# Editing a minibinder against a Eubacteriales sortase

The target is a sortase from Eubacteriales.

Target sequence: MTSYKGKNDYLSIPSIGLALPVMQQWSYPGLKIAPGRYSGSLYTDDLVIAGHNYARHFSPLTQLTVGTEVLFVDMNDNTWHYAVSDTEVLQPTQIEEMAVKTPENNWDLTLFTCTTTGQARYALRCVRTDE

Starting binder sequence: QEVFEFYISEKEAKRLPSWLEMIREAAIEYDAEVETLSDGTLVLRLRSDEDDIEVRFKGPESVLETLLAMFEEARAEAEAAQ

Structure prediction before any mutation:
Amino acid sequence: MTSYKGKNDYLSIPSIGLALPVMQQWSYPGLKIAPGRYSGSLYTDDLVIAGHNYARHFSPLTQLTVGTEVLFVDMNDNTWHYAVSDTEVLQPTQIEEMAVKTPENNWDLTLFTCTTTGQARYALRCVRTDE
Amino acid sequence: QEVFEFYISEKEAKRLPSWLEMIREAAIEYDAEVETLSDGTLVLRLRSDEDDIEVRFKGPESVLETLLAMFEEARAEAEAAQ
Repeated sequence: MTSYKGKNDYLSIPSIGLALPVMQQWSYPGLKIAPGRYSGSLYTDDLVIAGHNYARHFSPLTQLTVGTEVLFVDMNDNTWHYAVSDTEVLQPTQIEEMAVKTPENNWDLTLFTCTTTGQARYALRCVRTDE
Repeated sequence: QEVFEFYISEKEAKRLPSWLEMIREAAIEYDAEVETLSDGTLVLRLRSDEDDIEVRFKGPESVLETLLAMFEEARAEAEAAQ
């Protein structure tokens, strides 16, 4: 059973009109409802969010280009600003590997598509811009 | 059964229209059951051979009444399509 404490985090990408709540803990059935946190956090600069490839969820991420603004609004109504820095096409077996931040990566936030059967397909890497 | 709970303030209802539209479409697809609990919580039940999902909405009464009307309209659309 998954529940939230009466407020939601949410993700916004104004250029494509995307605005979605973000569940604090992702799950396969939950992806039918909303994206959720896969791993990491805002404060450790390694937040990873899983989202379904539905047209109103994460399918449109493939339209984004480097430099596109991405906003995360936390439960305290603080806005965290990011910009797209890279994109990746994923193989189904790459989920755990792609979610690990290493010294060679520069991303601070990652959004990735995942189906309800657990097949990841696309990752969008973002860097924090509000210094 | 999986249960997901969202608080939808007046502010969030204005910020999340695309997400709420997706939930409405899911309610049509699943011919979802809609219920208001005694504490005011609005419940949407999405069931199929593979899914048993309950989505609960909490928030101001006016927001929940708007969501209820939306889900009741969706149920009527699903019945009309049969």

All structures and binding changes described here come from computer predictions, not laboratory measurements.

## Phe4Ala + Val55Thr

In the starting binder, the first parent, strand residue Phe4 rests against target Met23, Pro29, Gly30 and Ile33. Val55, on another strand, also meets that isoleucine. Predicted binding is much weaker, and the parent stays. The mutant cannot be placed reliably on the target. Removing a ring and adding a hydroxyl probably leaves this nonpolar patch poorly covered, though the effects cannot be separated.

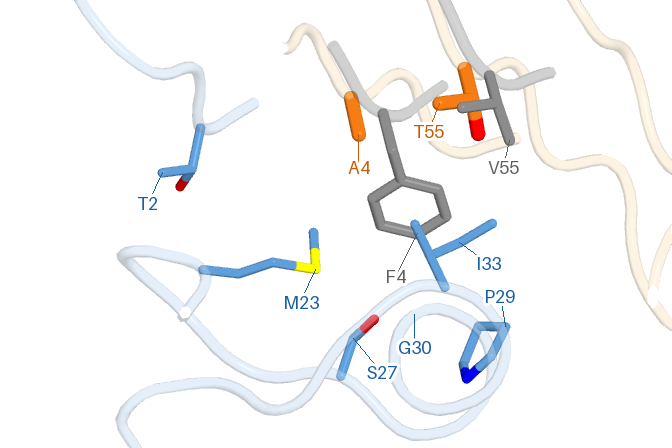
Phe4Ala + Val55Thr near target Met23, Pro29, Gly30 and Ile33, with old side chains gray, new ones orange and target residues blue. In every panel, a dashed line is a polar contact in that particular model; a bond that most other predictions lack is treated as absent in the text.

## Lys11His + Glu12Asp

On the binder's first helix, Lys11 forms a salt bridge with target Asp77, and Glu12 hydrogen-bonds to target Asn8. Predicted affinity is about the same, so neither edit is kept. His11 makes no lasting contact, while Asp12 bonds to target Tyr10 instead. The original polar links appear replaceable.

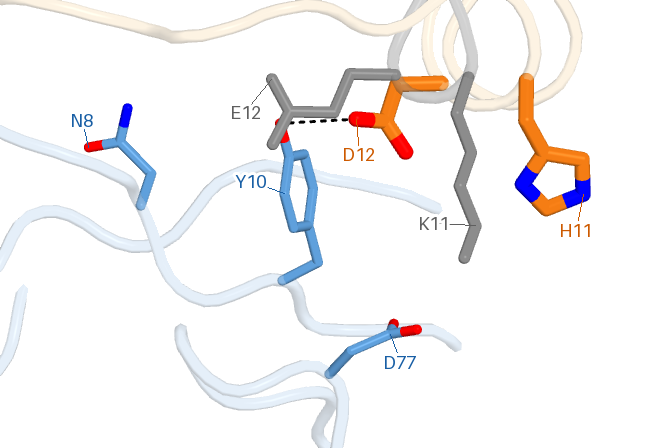
Lys11His + Glu12Asp with target Asn8, Tyr10 and Asp77.

## Ala26Leu

Ala26, farther along that helix, has no consistent contact with the target. The mutant is predicted to bind more tightly and becomes the parent. Leu26 just reaches target Lys32 and Ile33, while binder Val3 and Ile53 lose contacts. The larger side chain may fill space at the interface's edge, although such light contact only partly explains the gain.

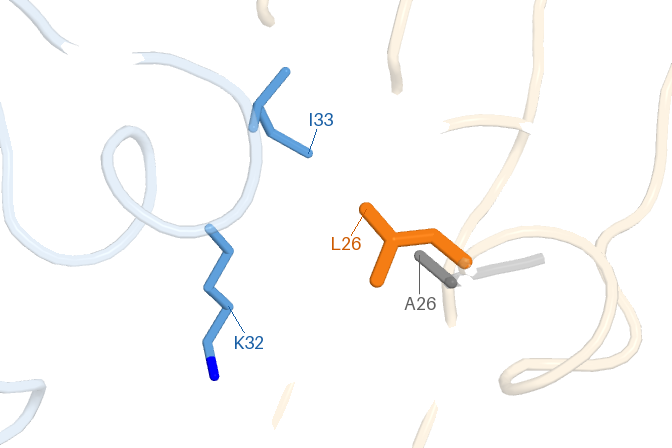
Ala26Leu beside target Lys32 and Ile33.

## Glu5Asp + Tyr7Pro + Glu25Trp

In the binder's first strand, Glu5 grazes target Thr2, while Tyr7 lies against target Gly6 and hydrogen-bonds through its backbone to target Asn8. Helical Glu25 pairs with target Arg56. The result is a large predicted loss, and the parent stands.

The binder shifts. Asp5 bonds to target Ser3, Tyr4 and Gly6, and Trp25 reaches target Lys32, Tyr54, Arg56 and His57. However, Pro7 lacks the backbone bond, and binder Phe6 and Leu16 lose some nonpolar contacts. Proline suits strands poorly, but any of these edits could contribute.

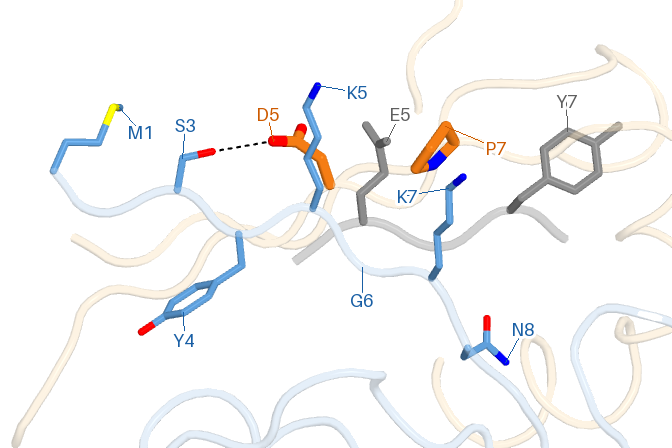
Glu5Asp and Tyr7Pro along target Ser3, Tyr4, Gly6 and Asn8.

## Glu5Ile + Phe6Tyr + Arg15His

Binder Glu5 skims target Thr2, and Phe6 covers target Pro21, Met23, Ile33 and Ala34. Helical Arg15 contacts target Tyr10 and pairs with target Asp77. Predicted binding hardly changes, and the edits are dropped. In a shifted pose, Ile5 brushes target Asn8, Tyr6 meets target Asn8 and Pro21, and His15 disengages. New contacts from binder Glu2 and Ile53 may offset the losses.

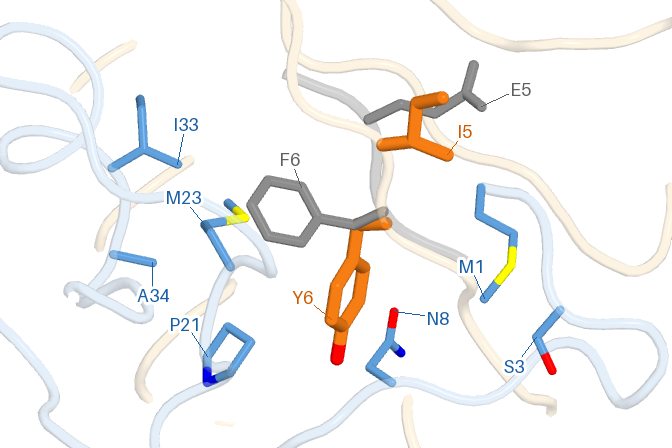
Glu5Ile and Phe6Tyr near target Asn8, Pro21, Met23 and Ile33.

## Leu16Arg

From the first helix, binder Leu16 nestles against target Tyr10, Ala19, Leu20 and Pro21. Predicted affinity is lower, so leucine stays. Arg16 holds none of these contacts, probably because this nonpolar surface offers its charge nothing to compensate for lost water.

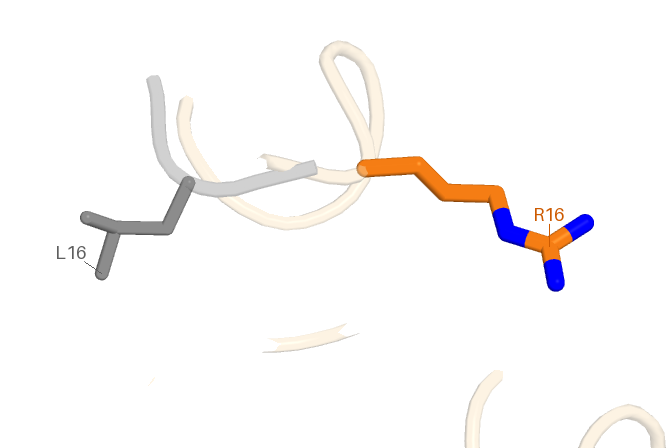
Leu16Arg, with the old binder superimposed on the new pose and no target residue close enough to draw.

## Phe6Tyr + Tyr30Arg

Binder Phe6 sits on the patch around target Met23, and Tyr30, in a loop, lightly touches target Lys32. This mutant is predicted to bind more weakly and is set aside. Tyr6 again gives up target Met23, Ile33 and Ala34, while Arg30 brings a positive charge near the lysine. Since Tyr6 was tolerated in another combination, repulsion plausibly contributes.

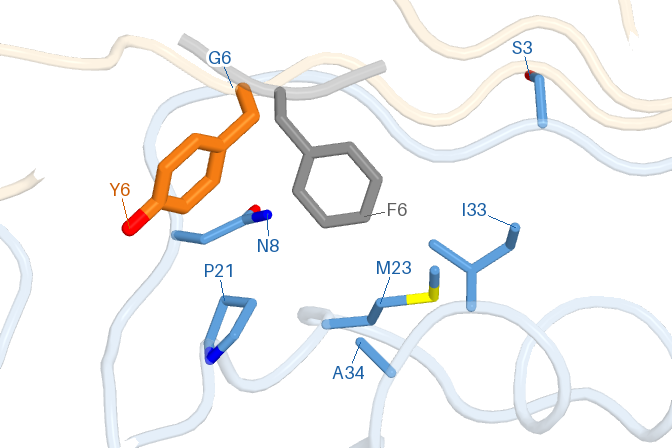
Phe6Tyr near target Asn8, Pro21, Met23, Ile33 and Ala34.

## Arg15Ile + Ile23Met

Binder Arg15 bonds to target Tyr10 and Asp77, while Ile23, on the same helix, grazes target Ile33. With predicted affinity essentially level, the parent remains. Ile15 keeps only nonpolar contact with the tyrosine, Met23 settles against the isoleucine, and the binder's N-terminus gains backbone hydrogen bonds. Arginine's bonds are either dispensable or compensated here.

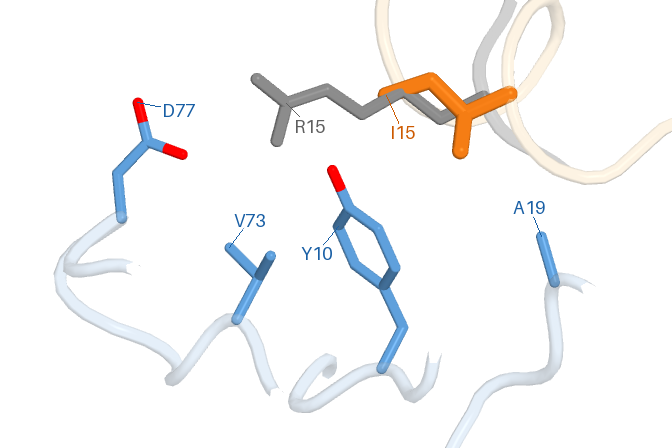
Arg15Ile with target Tyr10, Ala19, Val73 and Asp77.

## Phe4Tyr + Phe6Val

Together, these binder rings cover target Pro21, Met23, Pro29, Gly30, Ile33 and Ala34. Predicted binding is weaker, and both phenylalanines stay. Tyr4 hydrogen-bonds to target Ser27 but retains only Gly30 of its old partners, and Val6 reaches only target Met23. The new bond apparently cannot repay the lost nonpolar coverage.

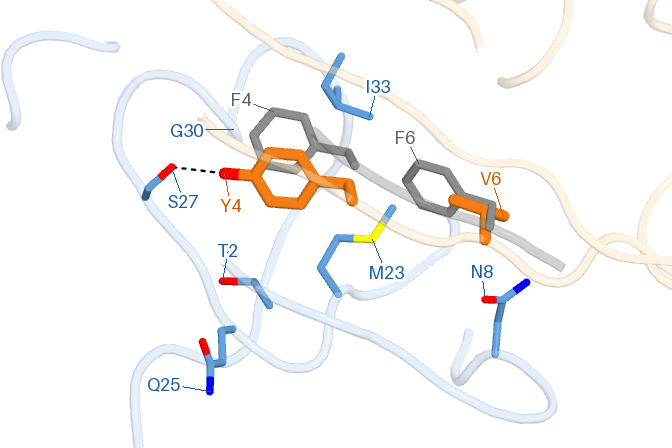
Phe4Tyr + Phe6Val near target Met23, Ser27, Gly30 and Ile33.

## Ile53Leu

Ile53, on the binder's fourth strand, lies just within reach of target Pro29, Lys32 and Ile33. Predicted binding is effectively unchanged, and the edit is not adopted. Leu53 still brushes the proline and lysine, as might be expected from exchanging similar side chains at the periphery.

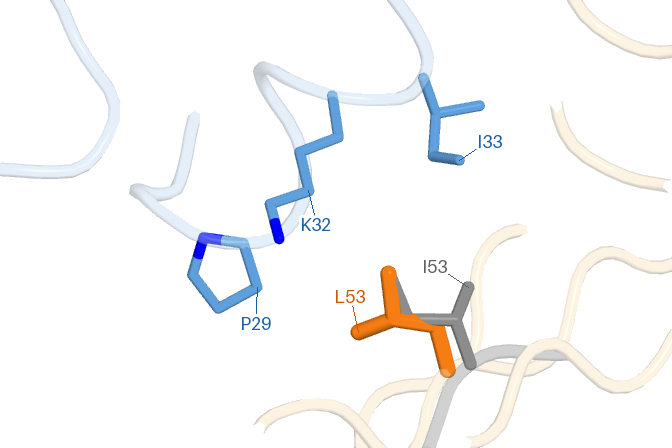
Ile53Leu beside target Pro29, Lys32 and Ile33.

## Pro17Ala + Lys58Arg

Neither Pro17, in the binder's first helix, nor Lys58, in its fourth strand, engages the target. Predicted affinity is higher, making this mutant the parent. The new residues also stay clear, though binder Ile53 now presses on target Ile33. Alanine might steady the helix carrying Leu16 and Trp19, but direct contacts do not explain the gain or assign it to either edit.

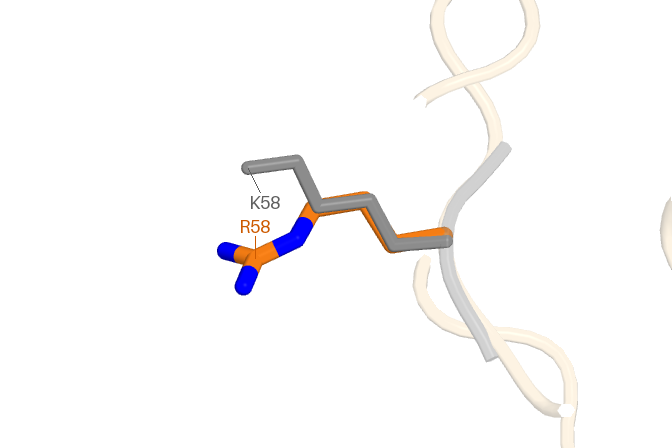
Lys58Arg, with no target residue near enough to show.

## Trp19Phe + Ile23Lys

Binder Trp19 lies against target Leu20 and Pro21 and hydrogen-bonds to the backbone of target Ile33. One helical turn away, Ile23 touches that same isoleucine. The mutant is predicted to bind far more weakly and is discarded.

Phe19 makes only glancing contacts, Lys23 makes no stable ones, and binder Leu16 loses target Ala19 and Leu20. Phenylalanine lacks tryptophan's ring NH donor, and lysine brings charge toward a nonpolar surface, so both may contribute.

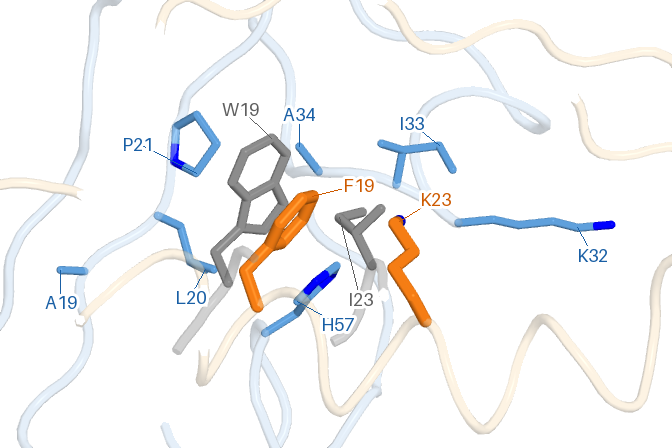
Trp19Phe + Ile23Lys near target Leu20, Pro21, Ile33 and Ala34.

## Arg15Lys + Asp51Glu

Binder Arg15 contacts target Tyr10 and Asp77, while Asp51, in a loop, forms a salt bridge with target Lys32. There is no appreciable predicted gain or loss, so the parent is retained. Lys15 keeps the tyrosine contacts but loses the aspartate, and Glu51 preserves its bridge. These charge-conserving swaps seem to leave enough intact.

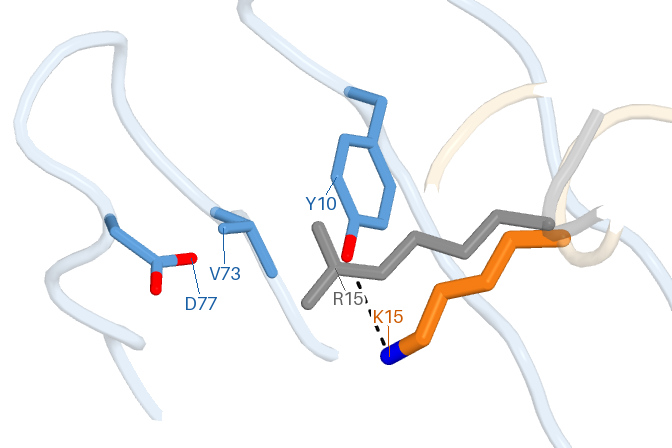
Arg15Lys with target Tyr10, Val73 and Asp77.

## Lys11Arg + Glu25Gly

Binder Lys11 and Glu25 form salt bridges with target Asp77 and Arg56, respectively. Predicted affinity holds steady, and neither edit goes forward. Arg11 maintains its bridge, whereas Gly25 loses contact. The link to target Arg56 thus seems to add little, perhaps because water competes for exposed charges.

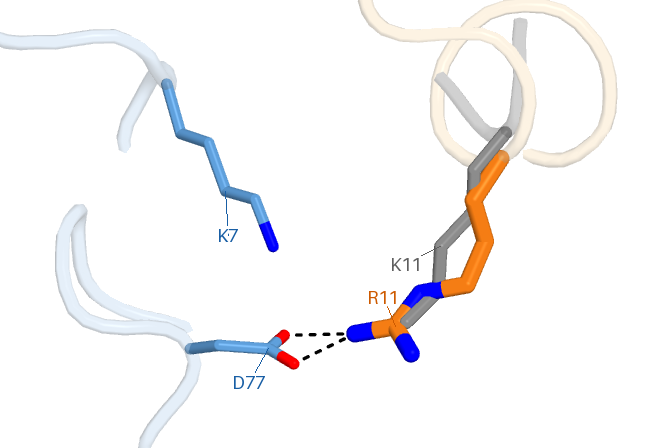
Lys11Arg near target Lys7 and Asp77.

## Leu16Lys + Leu46Phe

Binder Leu16 covers target Ala19, Leu20 and Pro21, and Leu46, in the third strand, grazes target Ile33. Predicted affinity is much lower, leaving the parent in place. Lys16 touches target Tyr10 and Pro21 but abandons the alanine and leucine, while Phe46 loses contact. As with arginine, charge at position 16 is the likely problem, though Phe46 may add to it.

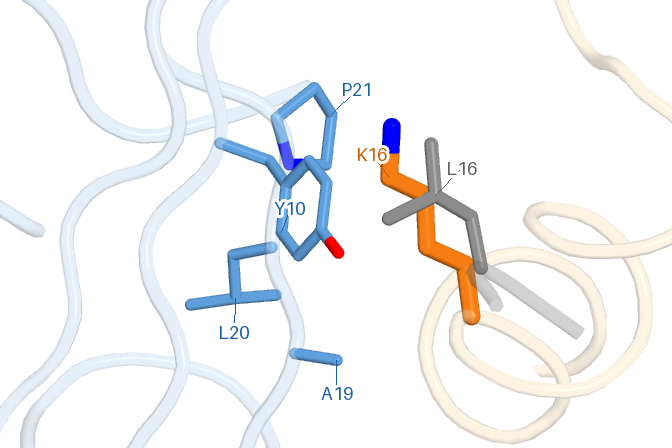
Leu16Lys beside target Tyr10, Ala19, Leu20 and Pro21.

## Lys11Ser + Tyr30Phe

Binder Lys11 pairs with target Asp77, and Tyr30 skims target Lys32. The mutant is predicted to bind about as tightly as the parent, which stays. Neither new residue holds a target contact, again suggesting that the Lys11 salt bridge is optional.

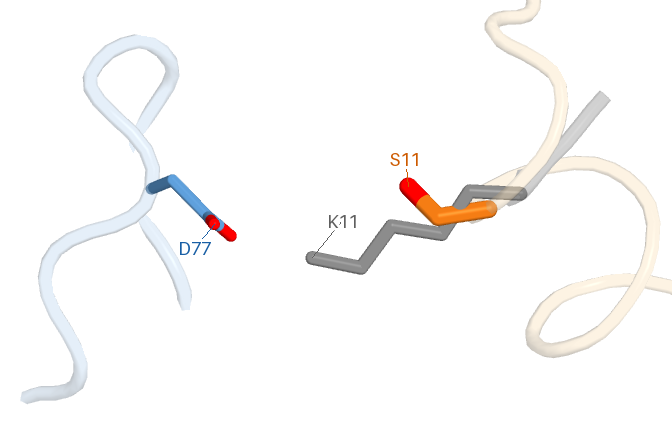
Lys11Ser with target Asp77.

## Ala13Leu + Leu16Phe + Ile53Leu

In the binder, helical Ala13 has no target partner, Leu16 rests on target Ala19, Leu20 and Pro21, and Ile53 meets target Ile33. Predicted binding is stronger, and all three edits enter the parent.

Phe16 keeps leucine's partners and adds target Tyr10, Leu53 adds target Lys32, and Leu13 remains out of contact. A broader nonpolar side chain at position 16 is a plausible cause, especially as Ile53Leu alone made no difference earlier, but no mutant isolates it.

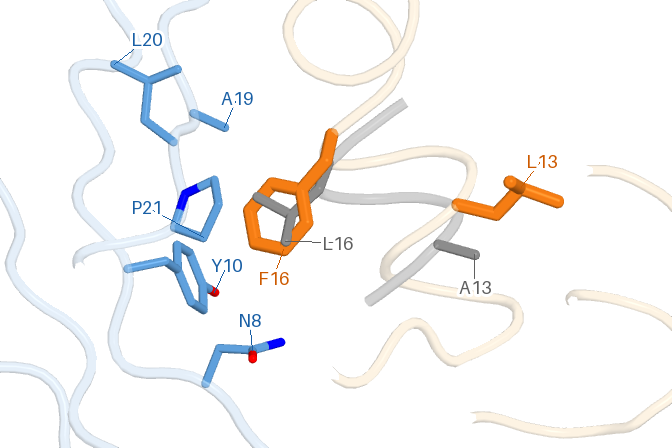
Ala13Leu and Leu16Phe near target Tyr10, Ala19, Leu20 and Pro21.

## Ser38Pro

Ser38 occupies a binder loop away from the target. Predicted binding stays much the same, and serine is retained. Pro38 makes no contact either, and the loop apparently tolerates its rigidity.

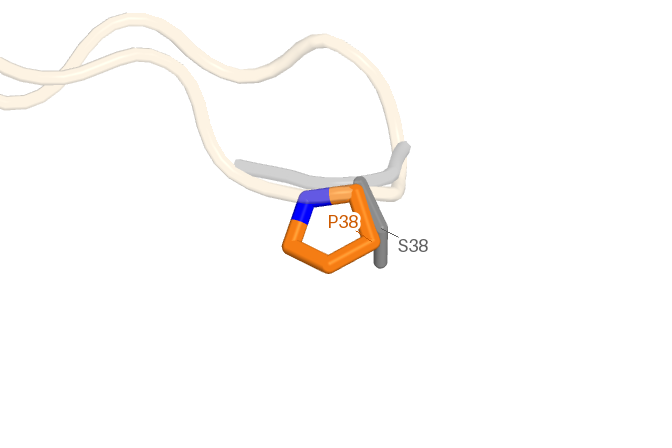
Ser38Pro, with no target residue close enough to appear.

## Ser9Gly + Leu26Tyr

Binder loop residue Ser9 has no regular target contact, while Leu26 only brushes target Lys32 and Ile33. The pair brings a predicted gain and is carried forward. Tyr26 lies firmly against both residues and hydrogen-bonds to the lysine's backbone, probably benefiting from a long ring tipped with a hydroxyl. Gly9 touches nothing, but binder Tyr7 gains contact with target Lys7, so loop flexibility may also help.

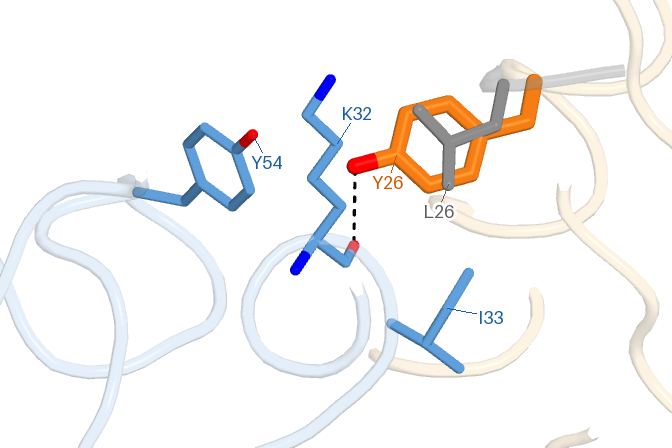
Leu26Tyr with target Lys32, Ile33 and Tyr54.

## The final design

This last parent is the best design overall, with much higher predicted affinity than the start and a confidently modelled interface. It carries Ser9Gly + Ala13Leu + Leu16Phe + Pro17Ala + Ala26Tyr + Ile53Leu + Lys58Arg.

Final binder sequence: QEVFEFYIGEKELKRFASWLEMIREYAIEYDAEVETLSDGTLVLRLRSDEDDLEVRFRGPESVLETLLAMFEEARAEAEAAQ

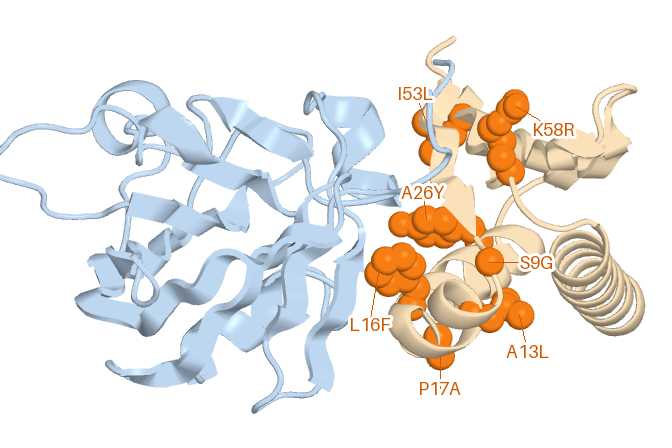
The final complex, with the target pale blue, the binder pale orange and side chains that differ from the start shown as orange spheres.

## What this target wants from a binder

The predictions favor broad nonpolar coverage of the target surface running from Tyr10 through Ala19, Leu20, Pro21 and Met23 to Ile33. On the binder's strand, they favor phenylalanine at positions 4 and 6, supported by aliphatic residues at 53 and 55. On its helix, they favor leucine or phenylalanine at 16, tryptophan at 19 and a large residue at 26, with tyrosine in the best design. Trp19 and Tyr26 both combine nonpolar contact with a hydrogen bond to the target's backbone.

The salt bridges from binder positions 11, 15 and 25 appear dispensable, while an acidic residue at 51 is untested by removal. Above all, the predictions argue against positive charge at binder position 16. Evidence from combined edits also discourages shrinking the rings at 4, 6 or 19, putting lysine at 23 or proline at 7, and placing a positive charge beside target Lys32.